# Mutating an antibody Fv against a P-II family nitrogen regulator

The target is a P-II family nitrogen regulator from Eubacteriales: MKDTKYELLIVIANQGYSGLIMDAARSENAGGGTVIHAKGTGMERAEQFLGVSLAAEKEMVLIVIKREDKNRIMRAIMDQAGTASKARSVILSLPVTSTAGLRLLEDEEPEAGIEE

The starting Fv, numbered sequentially along each chain: VH: QVQLTESGPGLVAPSQSLSITCTVSGFSLSSSLVHWVRQPPGKGLEWLVVIWNIGDTDYNSALKSRLSISKDNSKSQVFLKMNSLQTDDTAMYYCARLNYKGYWGQGTTLTVSS VL: DIELTQSPATLSVTPGDSVSLSCRASQSISDSLHWYQQKSHESPRLLIKYASELVSGIPSRFSGSGSGTDFTLSINSVETEDFGMYFCQQRPQYPYTFGGGTKLEIK

Folding the sequences together gives this model.
């Protein structure tokens, strides 16, 4: 199994906040990211109580980062745009096992893709 | 480089309004938060308000009825207004980026006096 | 609102001494406690974020510890440039709040 020095951050936030998320990430050496428009389908207690389903507009920001920077970048994002904020960001991190076509500031790893 | 600079009236009479401007450089207001914090002479710091990248706001609840904040992203300016000033509103007023990285302006002094 | 109580109010020391400053939160804030230094006629300067993370460019004689409600800023071998006010702050939970400060002064 090949283990790269990269992690994928998946940030899910309310629509409009991807610029705030990327500003925080770049402050800790993140490169660029990809924004995917999304719709939340989870149930909130208010929606369930009112008997209606409200589609929540979300953005998913995909950021490939160096593993050594992960904790600083996640903390920067959560400080600026975390769950107690208006952005209500949630972050998942996954190890990147290989890359192809990915361009970062330092070495390129040719075995992973980032989709829009 | 990130910079924030406050400008305001200096001296204001009681019951009048404060209007101060924060001019920023080195970052975009469309992707950043800006906070206002005040410090009465010889005393501690009091957080007042934040304006979010998309224009939403959170206020210190004790002062919310007297505060308003707005911005012009294209001019890189944030505007703070406080009504019904009293002498205990005398303080240094700072604009700042507080989230994660701490960037503060130099502050502008407001004196509320007859 | 989360109240932060700093102690002592004033700490008088000789350069070379090591000191600890206390900040106590009115409820658990995990590690969301940050420390600022403010010298006379200057804006606050961030020293420590998230209880123990030293900010880039801050001398290593500064360190922070604690979690939950009890937090400590430590200065190992105080230098003359360290005298001034020290404030703790809790964030990112709104409203942001600051402690009342500890004055570090020369004995």
């Amino acid at each position: 199994m090949k283990d790269t020095k990269y992690e994928l951050l998946i940030v899910i936030a309310n629509q409009g906040y991807s610029g705030l998320i990327m500003d925080a990430a770049r402050s800790e050496n993140a490169g660029g990211g990809t924004v995917i428009h999304a719709k939340g389908t989870g149930m909130e207690r208010a929606e369930q109580f009112l008997g209606v389903s409200l589609a929540a507009e979300k953005e998913m920001v995909l950021i490939v980062i160096k593993r050594e920077d992960k904790n600083r970048i996640m903390r920067a994002i959560m400080d600026q745009a975390g769950t107690a904020s208006k952005a209500r960001s949630v972050i998942l991190s996954l190890p990147v096992t290989s890359t192809a076509g990915l361009r970062l500031l330092e070495d390129e790893e040719p075995e992973a893709g980032i989709e829009e | 480089q990130v910079q924030l600079t406050e400008s305001g009236p200096g001296l204001v009479a009681p019951s009048q309004s404060l209007s101060i401007t924060c001019t920023v450089s080195g970052f975009s207001l469309s992707s950043s938060l800006v906070h206002w914090v005040r410090q009465p002479p010889g005393k501690g710091l009091e957080w007042l308000v934040v304006i979010w990248n998309i224009g939403d706001t959170d206020y210190n609840s004790a002062l919310k009825s007297r505060l308003s904040i707005s911005k012009d992203n294209s001019k890189s300016q944030v505007f703070l207004k406080m009504n019904s000033l009293q002498t205990d509103d005398t303080a240094m007023y700072y604009c700042a980026r507080l989230n994660y990285k701490g960037y503060w302006g130099q502050g502008t002094t407001l004196t509320v006096s007859s | 609102d989360i109240e932060l109580t700093q102690s002592p109010a004033t700490l008088s020391v000789t350069p070379g001494d090591s000191v600890s400053l206390s900040c106590r939160a009115s409820q658990s804030i995990s590690d969301s406690l940050h420390w600022y230094q403010q010298k006379s006629h200057e804006s606050p300067r961030l020293l420590i974020k998230y209880a123990s993370e030293l900010v880039s460019g801050i001398p290593s004689r500064f360190s922070g510890s604690g979690s939950g409600t009890d937090f400590t800023l430590s200065i190992n071998s105080v230098e003359t440039e360290d005298f001034g006010m020290y404030f703790c702050q809790q964030r990112p939970q709104y409203p942001y709040t600051f402690g009342g400060g500890t004055k570090l002064e020369i004995k």

All structures and binding outcomes here are predictions, with no affinity measurements behind them.

## Trial 1: heavy Asn99Arg

Heavy Asn99, in CDR-H3, rests against target Gln80. The Asn99Arg variant is predicted to lose ground to the starting design, which remains the template, the best design so far. Arginine hydrogen-bonds to target Gln80 and the Ala76 backbone and packs against both, so the contacts do not explain the loss.

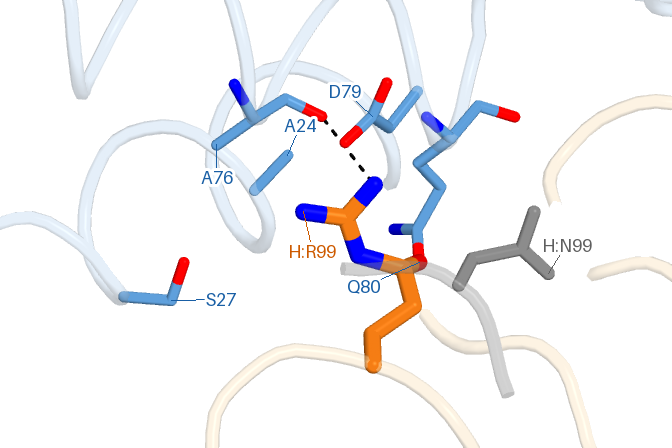
Heavy Asn99Arg near target Ala76 and Gln80, with the old side chain gray, the new one orange and target residues blue. Throughout, dashed lines are the polar contacts of just the one model drawn; the text follows the consensus of the predictions, so the two can differ.

## Trial 2: heavy Asn99Ala/Tyr100Glu

Beside heavy Asn99 and its contact with target Gln80, heavy Tyr100 lies against target Glu28, Arg75, Ala76 and Asp79. The variant is modelled as a poorer binder and is dropped. Ala99 still touches Gln80, but Glu100 trades the ring's contacts for packing and a hydrogen bond at target Ser27. An acid near Glu28 and Asp79 may be unfavorable, though neither mutation is tested alone.

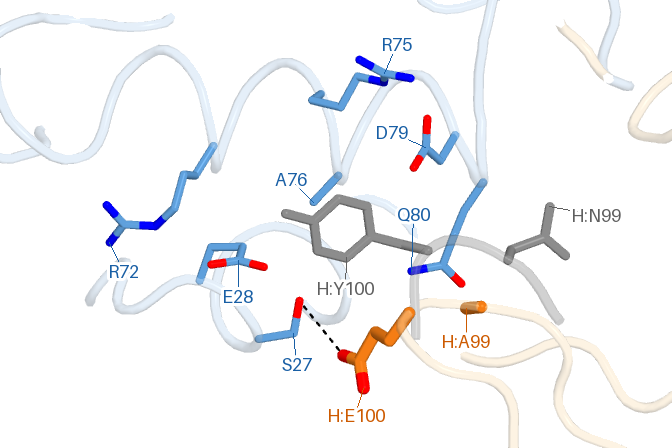
Heavy Asn99Ala/Tyr100Glu near target Ser27, Glu28, Arg75 and Gln80.

## Trial 3: heavy Leu33Val

Heavy Leu33, in CDR-H1, meets target Leu20. The mutation is predicted to be roughly neutral, and the template keeps leucine. Valine preserves the contact, while heavy Asp56 gains a hydrogen bond to target Tyr17. Either aliphatic side chain seems adequate here.

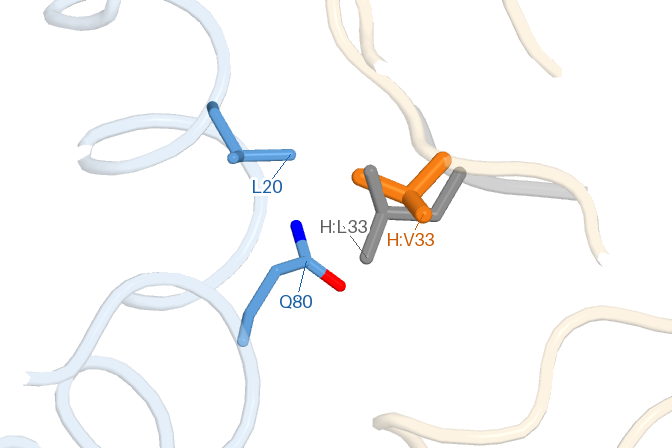
Heavy Leu33Val near target Leu20 and Gln80.

## Trial 4: heavy Asp58His/light Glu53Asp

Heavy Asp58 forms a salt bridge with target Lys86, and light Glu53 forms one with target Arg75. With these mutations, the Fv is predicted to hold the target far less firmly, and both are discarded. No reliable binding geometry emerges. Removing one charge and shortening the other's reach could disrupt both bridges.

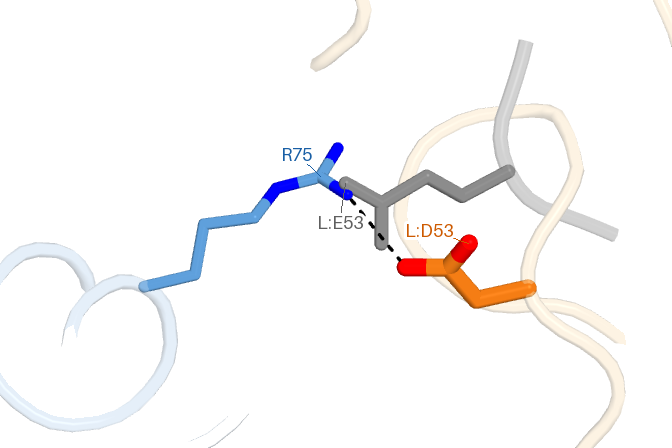
Light Glu53Asp near target Arg75.

## Trial 5: heavy Asp56Met/Tyr100Trp

Heavy Asp56 touches target Lys86, while heavy Tyr100 sits against target Glu28, Arg75, Ala76 and Asp79. Binding is expected to be much weaker, so the template stands. The variant cannot be placed with confidence. Tryptophan may crowd the target helices, or Lys86 may need its acidic neighbor.

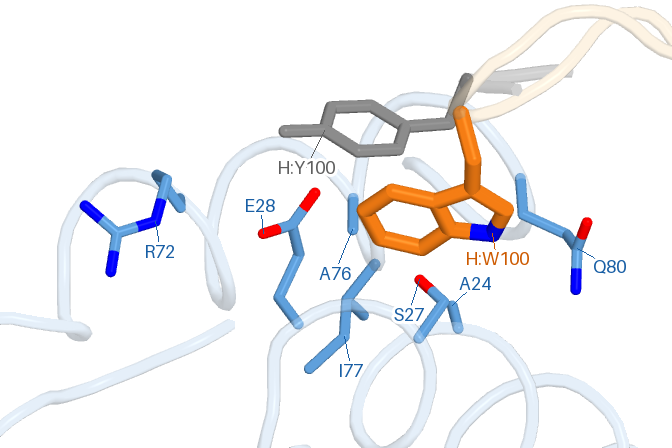
Heavy Tyr100Trp, overlaid on the template's pose, near target Glu28, Arg72 and Ala76.

## Trial 6: heavy Trp52Asp/Asn53Met

In CDR-H2, heavy Trp52 covers target Tyr17, Leu20, Ser85 and Lys86, and heavy Asn53 hydrogen-bonds to the target Gly16 backbone. The computed verdict is a large loss, and neither mutation is kept. The modelled complex is too uncertain to read. Aspartate offers little of the ring's surface and methionine lacks the polar amide, so either could be responsible.

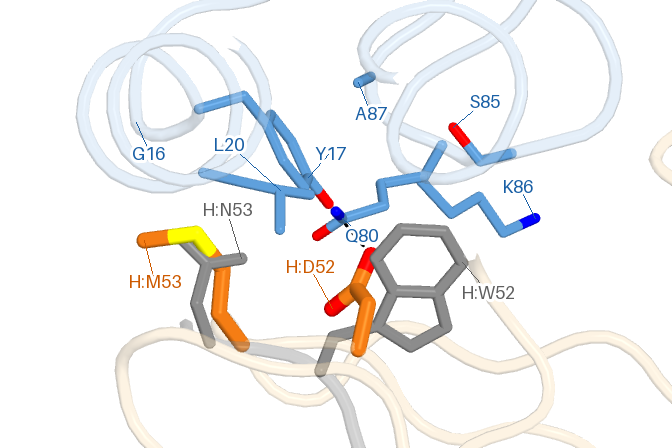
Heavy Trp52Asp/Asn53Met near target Gly16, Tyr17, Leu20 and Lys86.

## Trial 7: heavy Trp52Glu/Tyr100Ser

This trial replaces two rings, heavy Trp52 on target Tyr17, Leu20, Ser85 and Lys86, and heavy Tyr100 on target Glu28, Arg75, Ala76 and Asp79. The predicted result is a gain, and the variant becomes the template.

Glu52 hydrogen-bonds to target Tyr17, Ser85 and the Lys86 backbone, and Ser100 to target Glu28. Elsewhere, heavy Asn53 meets target Leu20, the heavy Leu98 backbone bonds to target Gln80, and light Arg91 packs against target Asp79. Smaller polar side chains may let the loops settle better, although the credit cannot be divided.

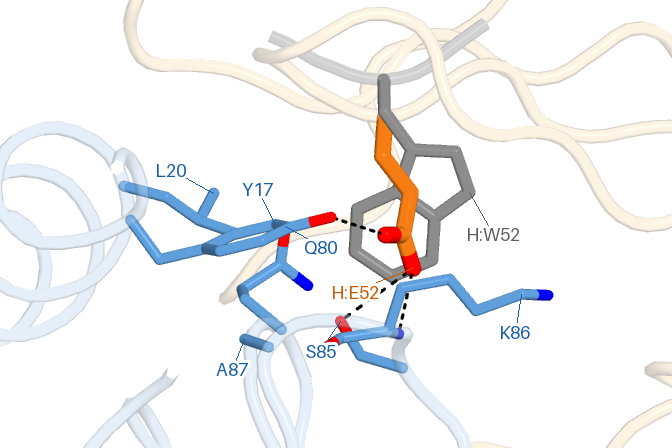
Heavy Trp52Glu near target Tyr17, Ser85 and Lys86.

## Trial 8: light Tyr50His/Pro92Lys

Light Tyr50, in CDR-L2, lies against target Arg75 and Asp79 and hydrogen-bonds to the Arg75 backbone. Light Pro92, in CDR-L3, also touches Asp79. The variant is modelled as an improved binder, and both mutations enter the template.

His50 keeps the packing without the hydrogen bond, Lys92 only grazes target Ala84, and light Arg91 no longer packs against Asp79. Added positive charge might suit this acidic neighborhood, but the contacts offer no clear explanation.

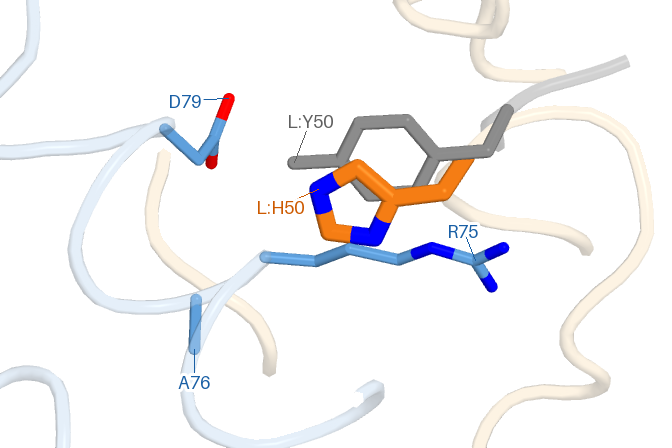
Light Tyr50His near target Arg75, Ala76 and Asp79.

## Trial 9: light Lys49Tyr

Light Lys49, a framework residue, forms a salt bridge with target Glu28. The mutation is predicted to give a worse binder, so lysine stays. Tyrosine finds no lasting partner. Light Glu53 gains packing on target Arg75 and no longer sits close to the like-charged Glu28, but this apparently cannot repay the lost bridge.

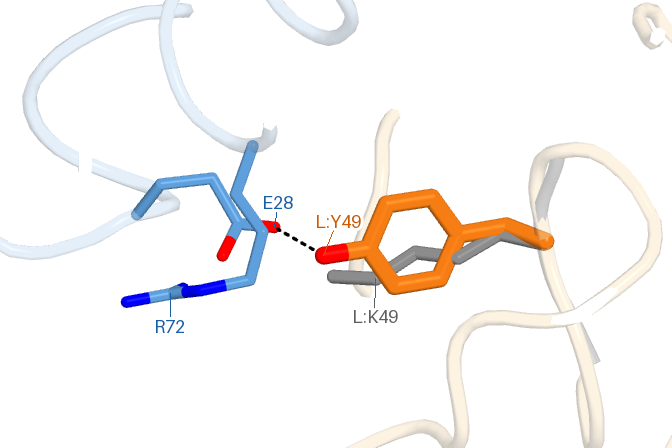
Light Lys49Tyr near target Glu28 and Arg72.

## Trial 10: heavy Leu98Tyr/light Tyr94Asp

Heavy Leu98 bonds to target Gln80 through its own backbone, and light Tyr94 rests on target Ala84. The modelled variant holds the target less firmly and is set aside. Tyr98 retains the backbone bond, but Asp94 loses hold of Ala84, and heavy Glu52 loses its bond to target Ser85. Loosening along this target loop may account for the decline.

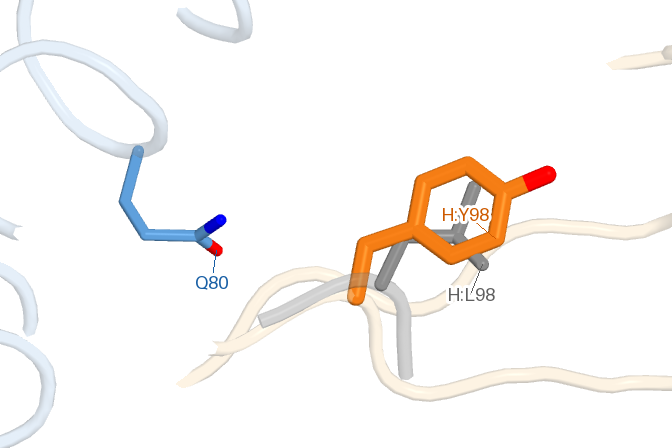
Heavy Leu98Tyr near target Gln80.

## Trial 11: heavy Ser31Tyr/Ile54Pro

Heavy Ser31 touches target Gly19, and heavy Ile54 covers target Gly16 and Tyr17. Weaker binding is expected, leaving the template unchanged. Tyr31 still meets Gly19, while Pro54 keeps only Tyr17. Heavy Asp56 gains a bond to Tyr17, but heavy Glu52 and Asn53 lose contacts with it, and Glu52 stops packing on target Lys86. Proline may distort CDR-H2, though the bulkier Tyr31 could also contribute.

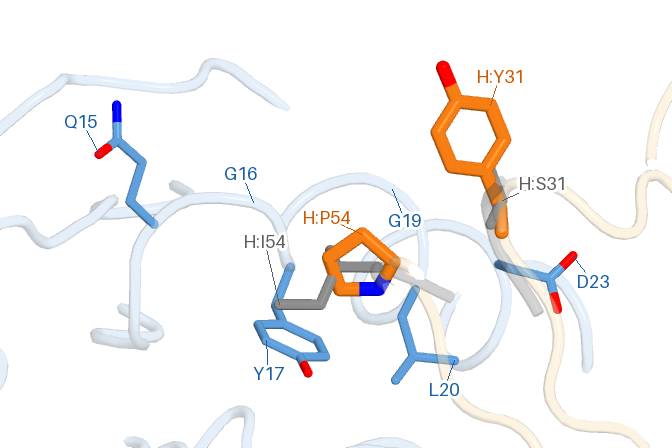
Heavy Ser31Tyr/Ile54Pro near target Gly16, Tyr17 and Gly19.

## Trial 12: light His34Val/Tyr94Phe

Light His34 just brushes target Asp79, and light Tyr94 contacts target Ala84. The computed verdict is a loss, and the pair is dropped. Phe94 preserves its contact, whereas Val34 has no steady one. Light His50 gains a hydrogen bond to Asp79, but two salt bridges disappear, light Glu53 to target Arg75 and light Arg91 to Asp79. His34 may help position these residues, although its role is not isolated.

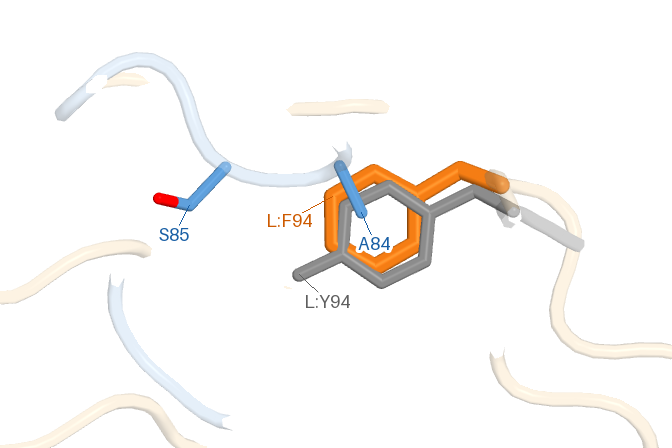
Light Tyr94Phe near target Ala84 and Ser85.

## Trial 13: heavy Arg97Gln/light His50Arg

Heavy Arg97 forms a salt bridge with target Asp23, while light His50 lies against target Arg75 and Asp79. Predicted binding falls below the template's, so neither mutation is carried forward.

Gln97 loses the bridge. Arg50 pairs with target Glu28 and Asp79 but brings its positive charge close to Arg75. Heavy Ser100 also loses contacts with target Ser27 and Glu28, and heavy Asn53 with target Leu20. The losses and repulsion presumably outweigh the new bridges.

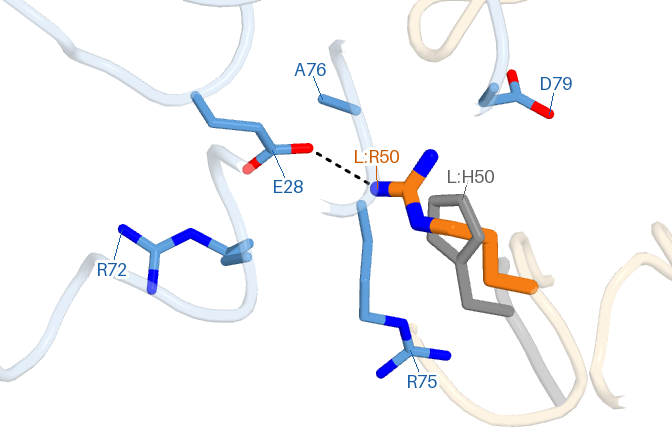
Light His50Arg near target Glu28, Arg75 and Asp79.

## Trial 14: heavy Glu52Tyr

Heavy Glu52 hydrogen-bonds to target Tyr17, Ser85 and the Lys86 backbone, and packs against Tyr17 and Lys86. The variant is modelled as a better binder and becomes the template.

Tyrosine packs against all three residues and keeps only the backbone bond. Heavy Asp56 now bonds to Tyr17, while heavy Asn53 loses contact with it. Tyrosine probably succeeds by combining an aromatic surface, like that of the original tryptophan, with the backbone bond that glutamate made.

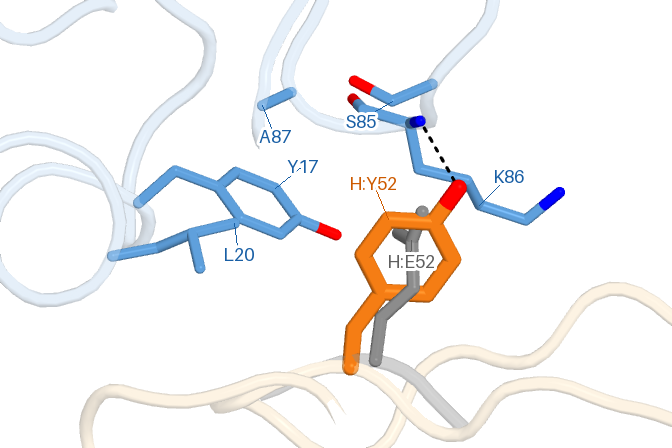
Heavy Glu52Tyr near target Tyr17, Ser85 and Lys86.

## Trial 15: heavy Ile54Val

Heavy Ile54 lies over target Gly16 and Tyr17. The mutation is predicted to be about neutral, and isoleucine is retained. Valine makes the same contacts, suggesting that the extra carbon adds little.

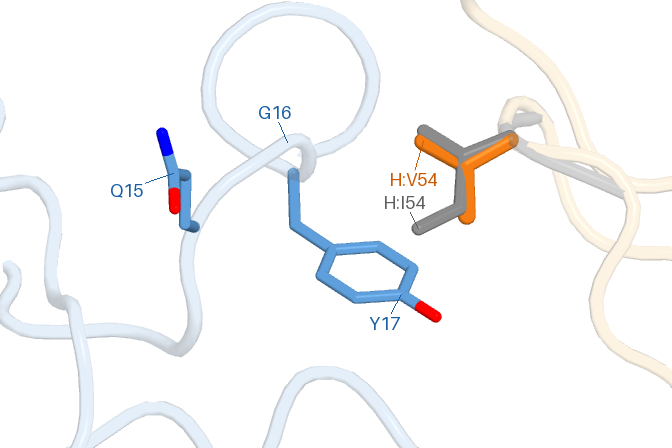
Heavy Ile54Val near target Gly16 and Tyr17.

## Trial 16: heavy Tyr52Leu

Heavy Tyr52 packs against target Tyr17, Ser85 and Lys86 and bonds to the Lys86 backbone. With leucine, the Fv is predicted to hold the target far less firmly, so tyrosine stays. No dependable complex is obtained. Leucine has neither a broad ring nor a hydrogen-bonding side chain, and this site seems to need at least one.

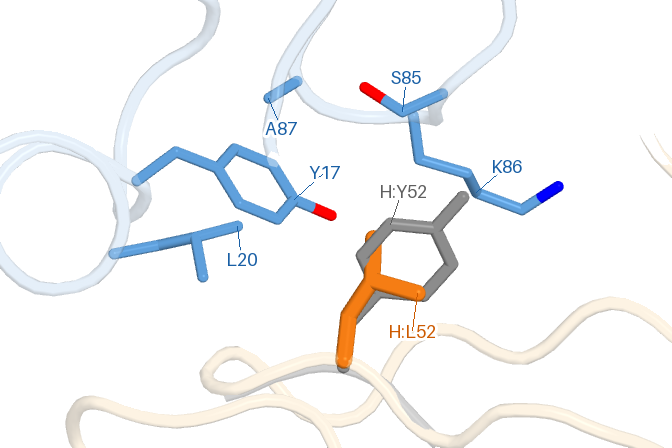
Heavy Tyr52Leu, overlaid on the template's pose, near target Tyr17, Ser85 and Lys86.

## The resulting design

The best design comes from trial 14 and carries heavy Trp52Tyr/Tyr100Ser and light Tyr50His/Pro92Lys. It is predicted to bind far better than the starting Fv, with a confidently modelled interface.

Its sequence: VH: QVQLTESGPGLVAPSQSLSITCTVSGFSLSSSLVHWVRQPPGKGLEWLVVIYNIGDTDYNSALKSRLSISKDNSKSQVFLKMNSLQTDDTAMYYCARLNSKGYWGQGTTLTVSS VL: DIELTQSPATLSVTPGDSVSLSCRASQSISDSLHWYQQKSHESPRLLIKHASELVSGIPSRFSGSGSGTDFTLSINSVETEDFGMYFCQQRKQYPYTFGGGTKLEIK

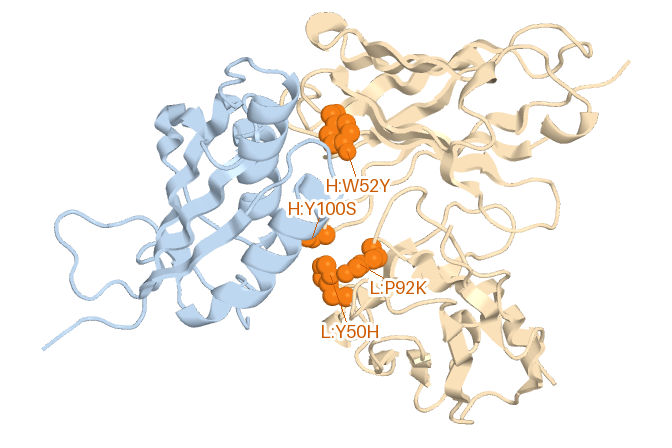
The final complex, with the target pale blue, the binder pale orange and side chains differing from the start as orange spheres.

## What the target asks of a binder

At the target loops bearing Tyr17 and Lys86, the predictions favor tyrosine at heavy 52, supported by heavy Asn53 bonding to the target Gly16 backbone and heavy Asp56 bonding to Tyr17. Heavy 33 and 54 suit aliphatic side chains, and each tolerates valine.

Around the target helices, they favor complementary charges: heavy Arg97 for target Asp23, light Lys49 for target Glu28, light Arg91 for target Asp79, and light Asp31 and Glu53 for target Arg75. Heavy Asp58 likewise pairs with target Lys86. Small, polar heavy Ser100 and compact light His50 appear to fit, though each arrived with a second mutation, and light Lys92 has no clear role.

The predictions argue most directly against leucine at heavy 52, arginine at heavy 99 and tyrosine at light 49. Paired mutations also suggest caution with glutamate or tryptophan at heavy 100, proline at heavy 54, and any change that gives up an existing salt bridge.